# Study Guide: What Makes a Nanobody Fit a YlxR Family Protein

The target is a YlxR family protein from a Tissierellia bacterium. The site poses a mixed chemical problem. Charged side chains such as K20, R21, E22, K41, R83 and E86 surround a few less polar spots, namely L23, I24, I36 and P38. A binder must cover the greasy spots while satisfying the charged and polar groups around them.

The binder is a nanobody, a single antibody domain that reaches its target mainly through three loops, CDR1, CDR2 and CDR3. Residues are numbered sequentially along each chain shown, not by an antibody scheme.

Target sequence: MKTRKTPLRKCVGCGEHKDKRELIRVVRSKEGQISIDPTGKLNGRGAYLCNTIACLDKAIKEKSLQRSFKSMINQETIDELRRNMEK

Starting binder sequence: QVQLVESGGGLVQAGGSLRLSCAASGATSSVRAMTWFRQAPGKEREFVAAVIWSTGSPTYLPSVKGRFTISRDNAKNTVYLQMSSLKPEDTAVYYCGGTKTLNVGDEEDADYWGQGTQVTVSS

Computed backbone of the complex, before any changes:
Amino acid sequence: MKTRKTPLRKCVGCGEHKDKRELIRVVRSKEGQISIDPTGKLNGRGAYLCNTIACLDKAIKEKSLQRSFKSMINQETIDELRRNMEK
Amino acid sequence: QVQLVESGGGLVQAGGSLRLSCAASGATSSVRAMTWFRQAPGKEREFVAAVIWSTGSPTYLPSVKGRFTISRDNAKNTVYLQMSSLKPEDTAVYYCGGTKTLNVGDEEDADYWGQGTQVTVSS
Repeated sequence: MKTRKTPLRKCVGCGEHKDKRELIRVVRSKEGQISIDPTGKLNGRGAYLCNTIACLDKAIKEKSLQRSFKSMINQETIDELRRNMEK
Repeated sequence: QVQLVESGGGLVQAGGSLRLSCAASGATSSVRAMTWFRQAPGKEREFVAAVIWSTGSPTYLPSVKGRFTISRDNAKNTVYLQMSSLKPEDTAVYYCGGTKTLNVGDEEDADYWGQGTQVTVSS
């Protein structure tokens, strides 16, 4: 049986490898702006997360998201990211 | 399932403006993002813009950024594409898409499609 396969990506929150379509890319631009990148094509440093608040919070708490971006993340940005995640 | 109905297409001279609408109905709570794609004759369907339903955060194809604005009206389950400074190369059938995920950049990401609306920009 042959089906189209999508690439796996590692969630920086829980550490599991999942189908890219189950994850959301978060990107830090050259200007330092951090945002959700639903296209996967925006320029910058990217990281993938499960689309859940739990994985976002874990990535922030354990600093894996900050390490991916080589940057601190201010609370306003954290709040914006949390608004775009599933409970 | 979700039904998407586009409207607002037409013929316009270069430099002109059009506003496309896409009304969603049915099981719309499953939709996480709304998108616009376009397909010119002889070309593959191309991403134009997307809006994240919960926040209104927009994303654009670079060649339309600054000329097109995507927006949403949560009360009407409707997304709009305001197109201005139109060029002949914007001529295409414009398709509204809806996704159950936040992945919007490829044609295969959409779970729902409308029938399309023709936009023709004359020189």

In the starting model, binder CDR2 residues I52, T55 and T59 pack on target P38, N84 and T39. In CDR3, L102 packs on I24, the N103 side chain hydrogen-bonds to the backbone of L23, V104 pairs backbone to backbone with P38, the G105 backbone hydrogen-bonds to K41, and D106 forms a salt bridge with K41.

Both the structures and the outcomes below are computed, with each interface judged from its predicted model; nothing here is measured. Each variant is compared with the baseline, the best design so far.

## 1. R to E at position 32, with I to T at position 52

State how this paired substitution, in CDR1 and CDR2, alters the interaction between the binder and the target.

Result: The interaction is predicted to be diminished, and the starting design remains the baseline. Binder R32 makes only marginal contact with target E86, while I52 packs on P38. Neither replacement settles into a reliable position in the model. One likely factor is charge, since E32 brings a negative group towards the negative E86. The pair does not show which substitution matters more.

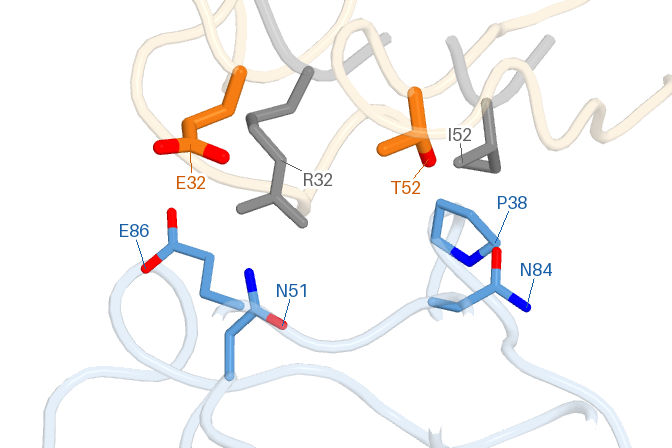
Close-up of R to E at position 32 and I to T at position 52, with the old side chains gray, the new ones orange, and target residues P38, N51, N84 and E86 blue. Throughout, dashed lines are the polar contacts of just the one model drawn; the text follows the consensus of the predictions, so the two can differ.

## 2. G to A at position 105

Summarise the binding consequence of this CDR3 variant for the target.

Result: Reduced binding is predicted, so the baseline stands. The backbone of binder G105 hydrogen-bonds to target K41, and the model cannot place A105 with confidence. Alanine adds only a methyl group, so a plausible inference is that this spot has little room for any side chain.

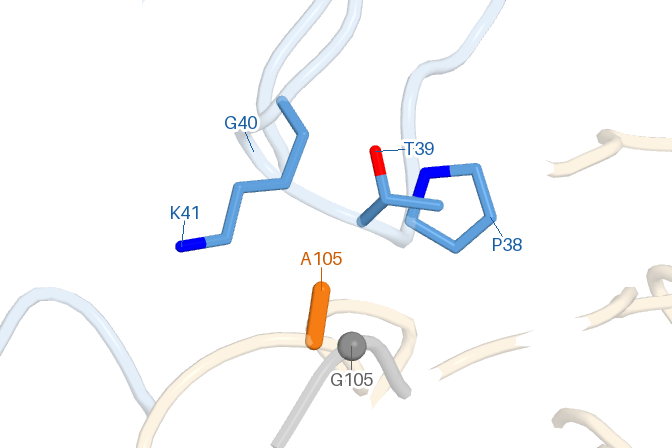
Close-up of G to A at position 105, with target residues P38, T39, G40 and K41.

## 3. R to V at position 32, with I to S at position 52

Identify the impact of this pair on the binding strength of the binder.

Result: Binding strength is predicted to decrease, and the baseline is kept. R32 contributes little more than a graze against target E86, but I52 packs on P38. Neither V32 nor S52 has a dependable modelled position. Serine is small and polar, so it probably covers P38 less well than isoleucine, though the effect of V32 cannot be separated out.

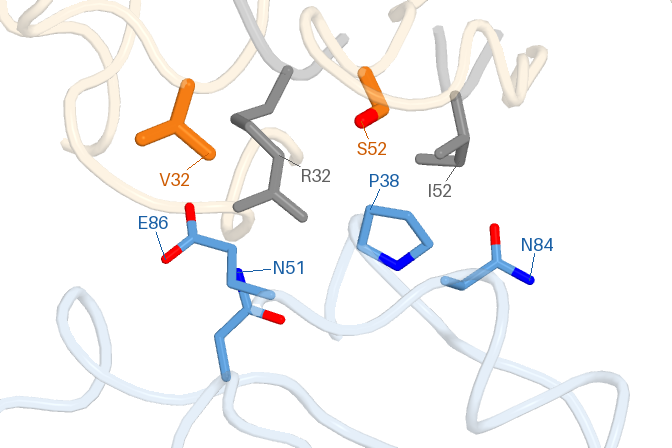
Close-up of R to V at position 32 and I to S at position 52, with target residues P38, N51, N84 and E86.

## 4. G to E at position 105

Is this CDR3 variant going to bind the target worse?

Result: Yes, worse, according to the prediction, and the baseline is unchanged. The G105 backbone hydrogen bond to target K41 is the contact at stake, and E105 has no trustworthy placement. A negative side chain might be expected to attract the positive K41, but any such gain does not rescue the variant. Bulk at this position is the likelier problem.

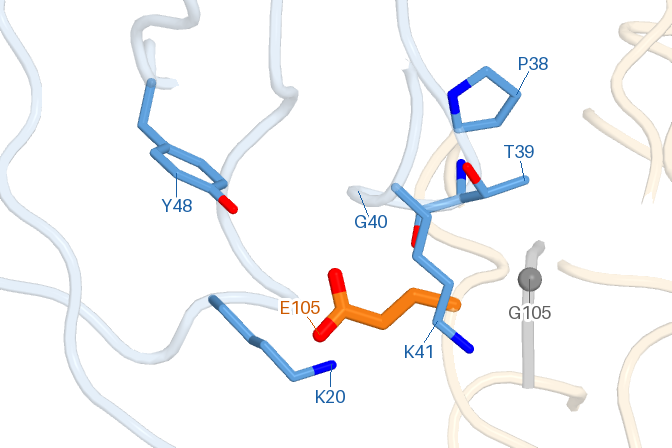
Close-up of G to E at position 105, with target residues K20, P38, T39, G40, K41 and Y48.

## 5. R to S at position 32, with I to Y at position 52

State how this paired substitution alters the interaction between the binder and the target.

Result: The modelled interaction is diminished, and the baseline stays. Binder R32 lies at the fringe of target E86 and I52 packs on P38; the positions of S32 and Y52 are both uncertain. Tyrosine is large and aromatic, a reasonable partner for proline, so the contacts do not explain the loss or assign it to either substitution.

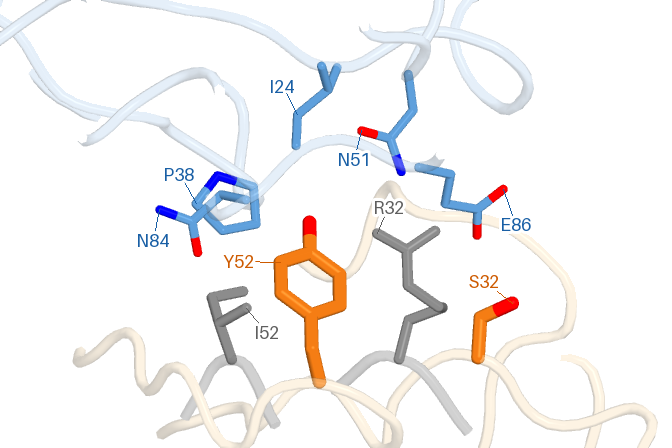
Close-up of I to Y at position 52 and R to S at position 32, with target residues I24, P38, N51, N84 and E86.

## 6. V to D at position 104, with G to A at position 105

Summarise the binding consequence of this double CDR3 variant for the target.

Result: Reduced binding is expected from the model, and the baseline holds. V104 pairs with the target backbone at P38 and packs on P38 and T39, while the G105 backbone hydrogen-bonds to K41. Neither new residue is placed reliably. Aspartate is charged and probably suits the surface of P38 less well than valine. However, G to A at position 105 is also predicted to weaken binding alone, so D104 cannot take all the blame.

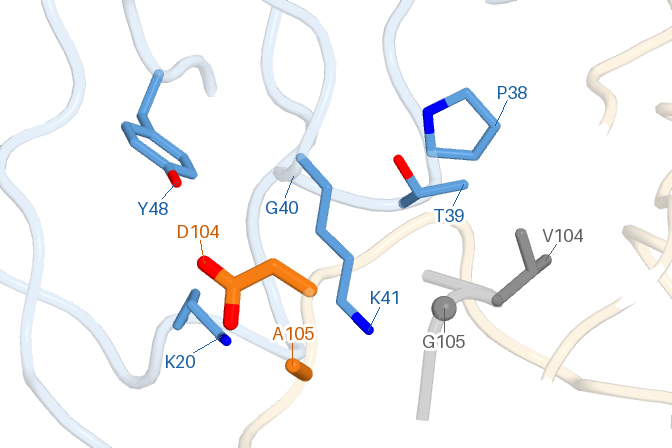
Close-up of V to D at position 104 and G to A at position 105, with the variant laid onto the earlier design's pose and target residues K20, P38, T39, G40, K41 and Y48.

## 7. S to L at position 57

Identify the impact of this CDR2 substitution on the binding strength of the binder.

Result: Binding strength is predicted to increase, and this variant becomes the new baseline. S57 has no lasting contact with the target, whereas L57 packs on I36 and N84. Binder L102 also gains packing on target N51. The likely reason is that leucine offers I36 a greasy partner that serine cannot.

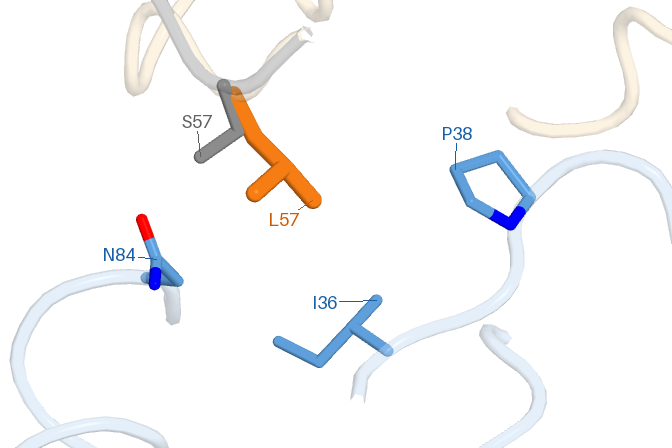
Close-up of S to L at position 57, with the old binder laid onto the new pose and target residues I36, P38 and N84.

## 8. T to S at position 55, with G to F at position 105

Is this variant going to bind the target worse?

Result: Yes, far worse by prediction, so the L57 design remains the baseline. In it, binder T55 packs on target N84 and M85, and the G105 backbone hydrogen-bonds to K41. S55 and F105 both lack a reliable modelled position. The large phenylalanine is probably hard to fit where glycine sits, but the pair leaves the part played by S55 open.

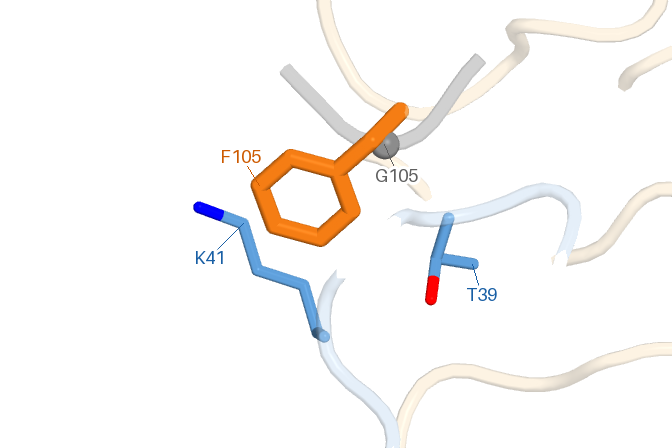
Close-up of G to F at position 105, with target residues T39 and K41.

## 9. L to T at position 57

State how this CDR2 substitution alters the interaction between the binder and the target.

Result: The interaction is predicted to be diminished, and L57 is retained in the baseline. L57 packs on target I36 and N84. T57 still packs on N84 and adds a hydrogen bond to it, but loses I36. The new polar contact apparently does not repay the lost greasy one.

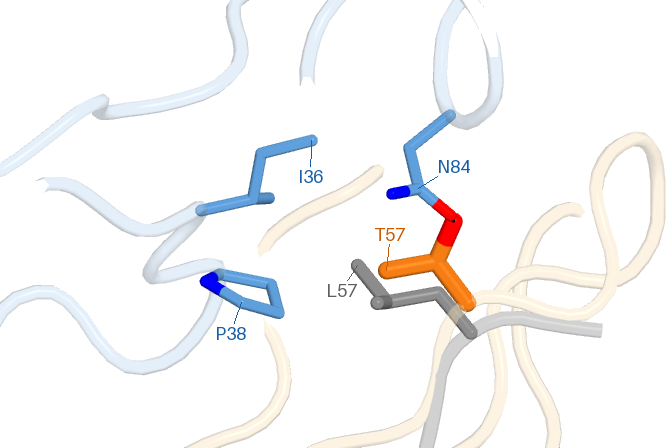
Close-up of L to T at position 57, with target residues I36, P38 and N84.

## 10. G to S at position 105

Summarise the binding consequence of this CDR3 variant for the target.

Result: Greatly reduced binding is predicted, and the baseline does not change. The contact in question is again the G105 backbone hydrogen bond to target K41, and S105 has no secure placement. Serine is small, so even a modest side chain seems poorly tolerated. The contacts do not explain why the predicted loss is so large.

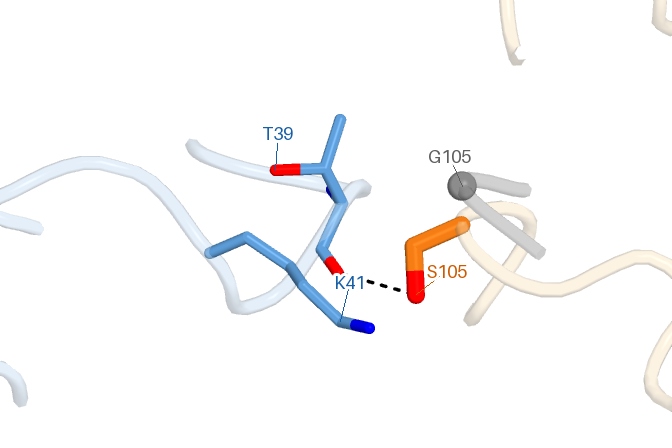
Close-up of G to S at position 105, with target residues T39 and K41.

## 11. L to W at position 102, with D to Y at position 106

Identify the impact of this CDR3 pair on the binding strength of the binder.

Result: Binding strength is predicted to increase, and the variant becomes the new baseline. L102 packs on target N51; W102 packs on E22, L23, I24, N51 and E86, while keeping the backbone pairing with R21. At position 106, a salt bridge with K41 gives way to packing of Y106 on the same lysine. T59 also gains packing on T39. Tryptophan's broad surface is a likely contributor, but the two substitutions are not tested apart.

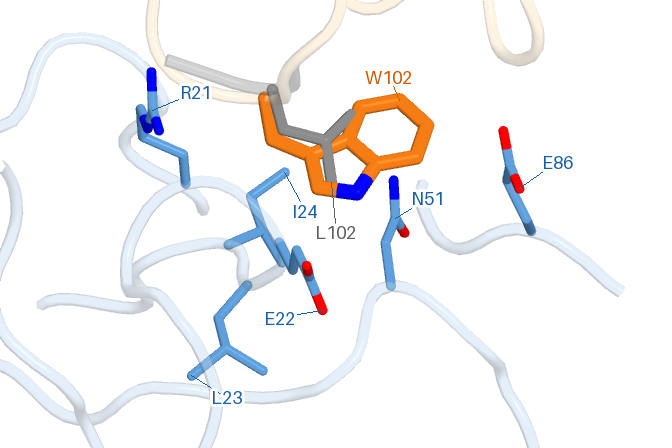
Close-up of L to W at position 102, with target residues R21, E22, L23, I24, N51 and E86.

## 12. L to M at position 57, with G to L at position 105

Is this variant going to bind the target worse?

Result: Yes, far worse in the prediction, and the baseline is kept. Binder L57 packs on target I36 and N84, and the G105 backbone hydrogen-bonds to K41. Neither M57 nor L105 has a position the model supports. Methionine is greasy too, so polarity does not account for the loss; the bulk added at position 105 is a plausible cause, though unproven in this pair.

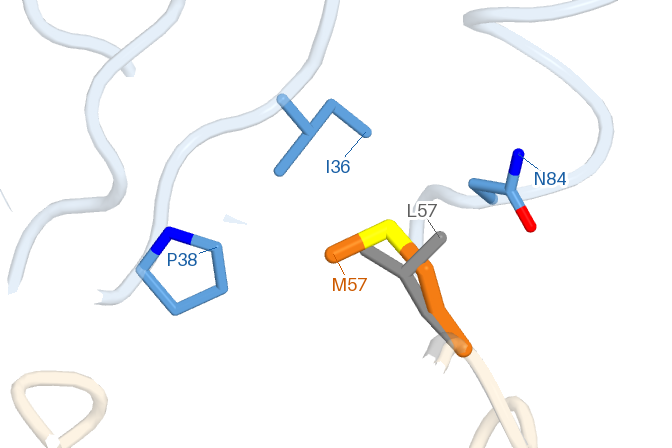
Close-up of L to M at position 57, with the variant laid onto the earlier design's pose and target residues I36, P38 and N84.

## 13. R to K at position 32, with N to T at position 103

State how this paired substitution alters the interaction between the binder and the target.

Result: The interaction is predicted to be diminished, leaving the baseline in place. R32 only skims target R21 and E22, and K32 has no stable contact. N103 and T103 both pack on R21. Elsewhere, binder W102 loses its packing on I24. That lost greasy contact may contribute, but neither substitution can be singled out as its cause.

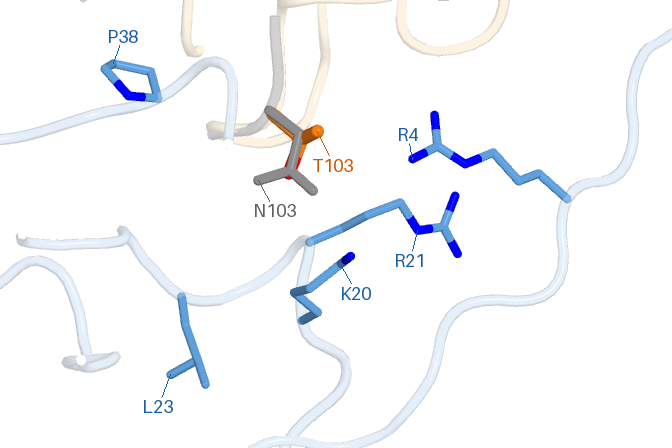
Close-up of N to T at position 103, with target residues R4, K20, R21, L23 and P38.

## 14. L to V at position 57

Summarise the binding consequence of this CDR2 variant for the target.

Result: Greatly reduced binding is predicted, and the baseline keeps L57. Leucine packs on both I36 and N84 of the target, while valine keeps only N84. Valine is greasy but shorter, so it probably falls short of I36. That one lost contact does not fully explain so large a drop.

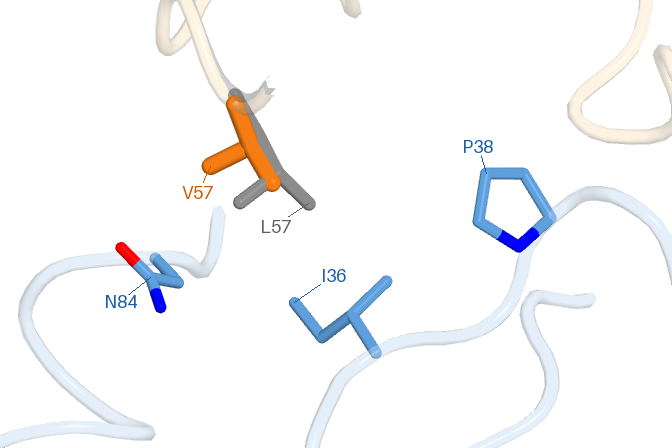
Close-up of L to V at position 57, with target residues I36, P38 and N84.

## 15. R to W at position 32, with T to I at position 55

Identify the impact of this pair on the binding strength of the binder.

Result: Binding strength is predicted to fall sharply, so the baseline persists. R32 sits at the edge of target R21 and E22, and T55 packs on N84. W32 and I55 are both placed without confidence. Isoleucine lacks threonine's polar group, which may suit N84 less well, but the pair does not reveal which change does the damage.

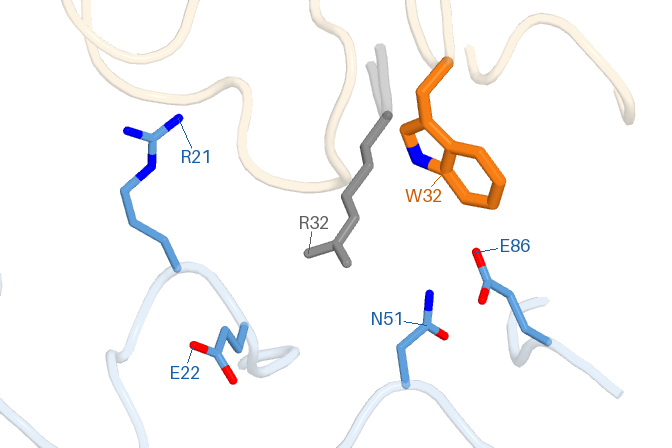
Close-up of R to W at position 32, with target residues R21, E22, N51 and E86.

## 16. I to Y at position 52, with T to L at position 101

Is this variant going to bind the target worse?

Result: No, better, the model predicts, and it becomes the new baseline. Y52 packs on target P38 as I52 does, and L101 packs on R21 as T101 does. Around them, T59 shifts its packing from T39 to P38, and S54 loses its packing on E86. Larger side chains may cover the same partners more fully, but the listed contacts barely change and do not settle the reason.

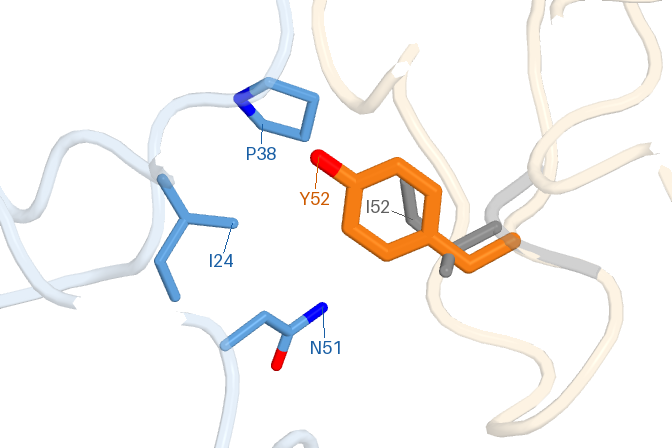
Close-up of I to Y at position 52, with target residues I24, P38 and N51.

## 17. R to K at position 32, with T to F at position 59

State how this paired substitution alters the interaction between the binder and the target.

Result: The interaction is predicted to be diminished, and the baseline stays as it is. Neither R32 nor K32 holds a steady contact with the target. T59 packs on P38, and F59 adds I36 to that, yet binder V104 loses its packing on T39. The bulky phenylalanine may disturb its surroundings, though the pairing leaves this uncertain.

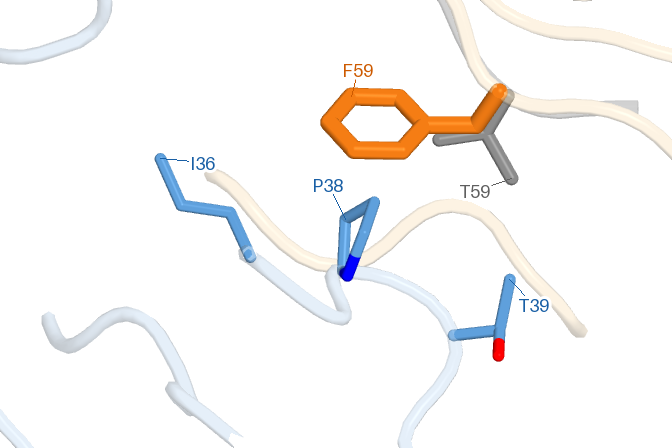
Close-up of T to F at position 59, with target residues I36, P38 and T39.

## The overall best design

The overall best is variant 16, predicted to bind far better than the starting design, with a moderately confident modelled interface. It carries Y52, L57, L101, W102 and Y106.

Final binder sequence: QVQLVESGGGLVQAGGSLRLSCAASGATSSVRAMTWFRQAPGKEREFVAAVYWSTGLPTYLPSVKGRFTISRDNAKNTVYLQMSSLKPEDTAVYYCGGTKLWNVGYEEDADYWGQGTQVTVSS

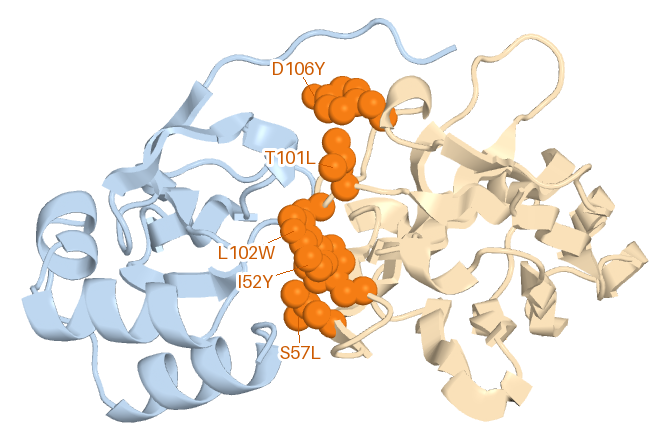
The whole final complex, with the target pale blue, the binder pale orange, and the side chains that differ from the start shown as orange spheres.

## What this target wants from a binder

The predictions favor a greasy CDR2 side chain long enough to reach target I36. At position 57, leucine does this, while threonine and valine keep N84 but lose I36. Near P38, position 52 accepts tyrosine in the best design, although tyrosine also appears in a losing pair, so its own value is unsettled.

In CDR3, the predictions favor keeping glycine at position 105, where the backbone meets K41. Alanine, glutamate and serine each weaken predicted binding alone, and every pair that replaces this glycine also loses. Next to it, V104 joins backbone pairing with packing on P38 and T39, and the one pair that puts a charge there fares worse.

A broad aromatic at position 102 and an aromatic against K41 at position 106 arrive together in a winning pair, so their credit is shared. The same caution covers L101, which packs on R21 and arrives with Y52. In the final model, D109 also forms a salt bridge with target R4, a sensible match of opposite charges, though no variant tests it.

Avoid trading the I36 contact for a polar one, and avoid any side chain at position 105. Changes at positions 32, 55, 59 and 103 also accompany losses, but always in pairs, so leaving those residues alone is a precaution rather than a proven rule.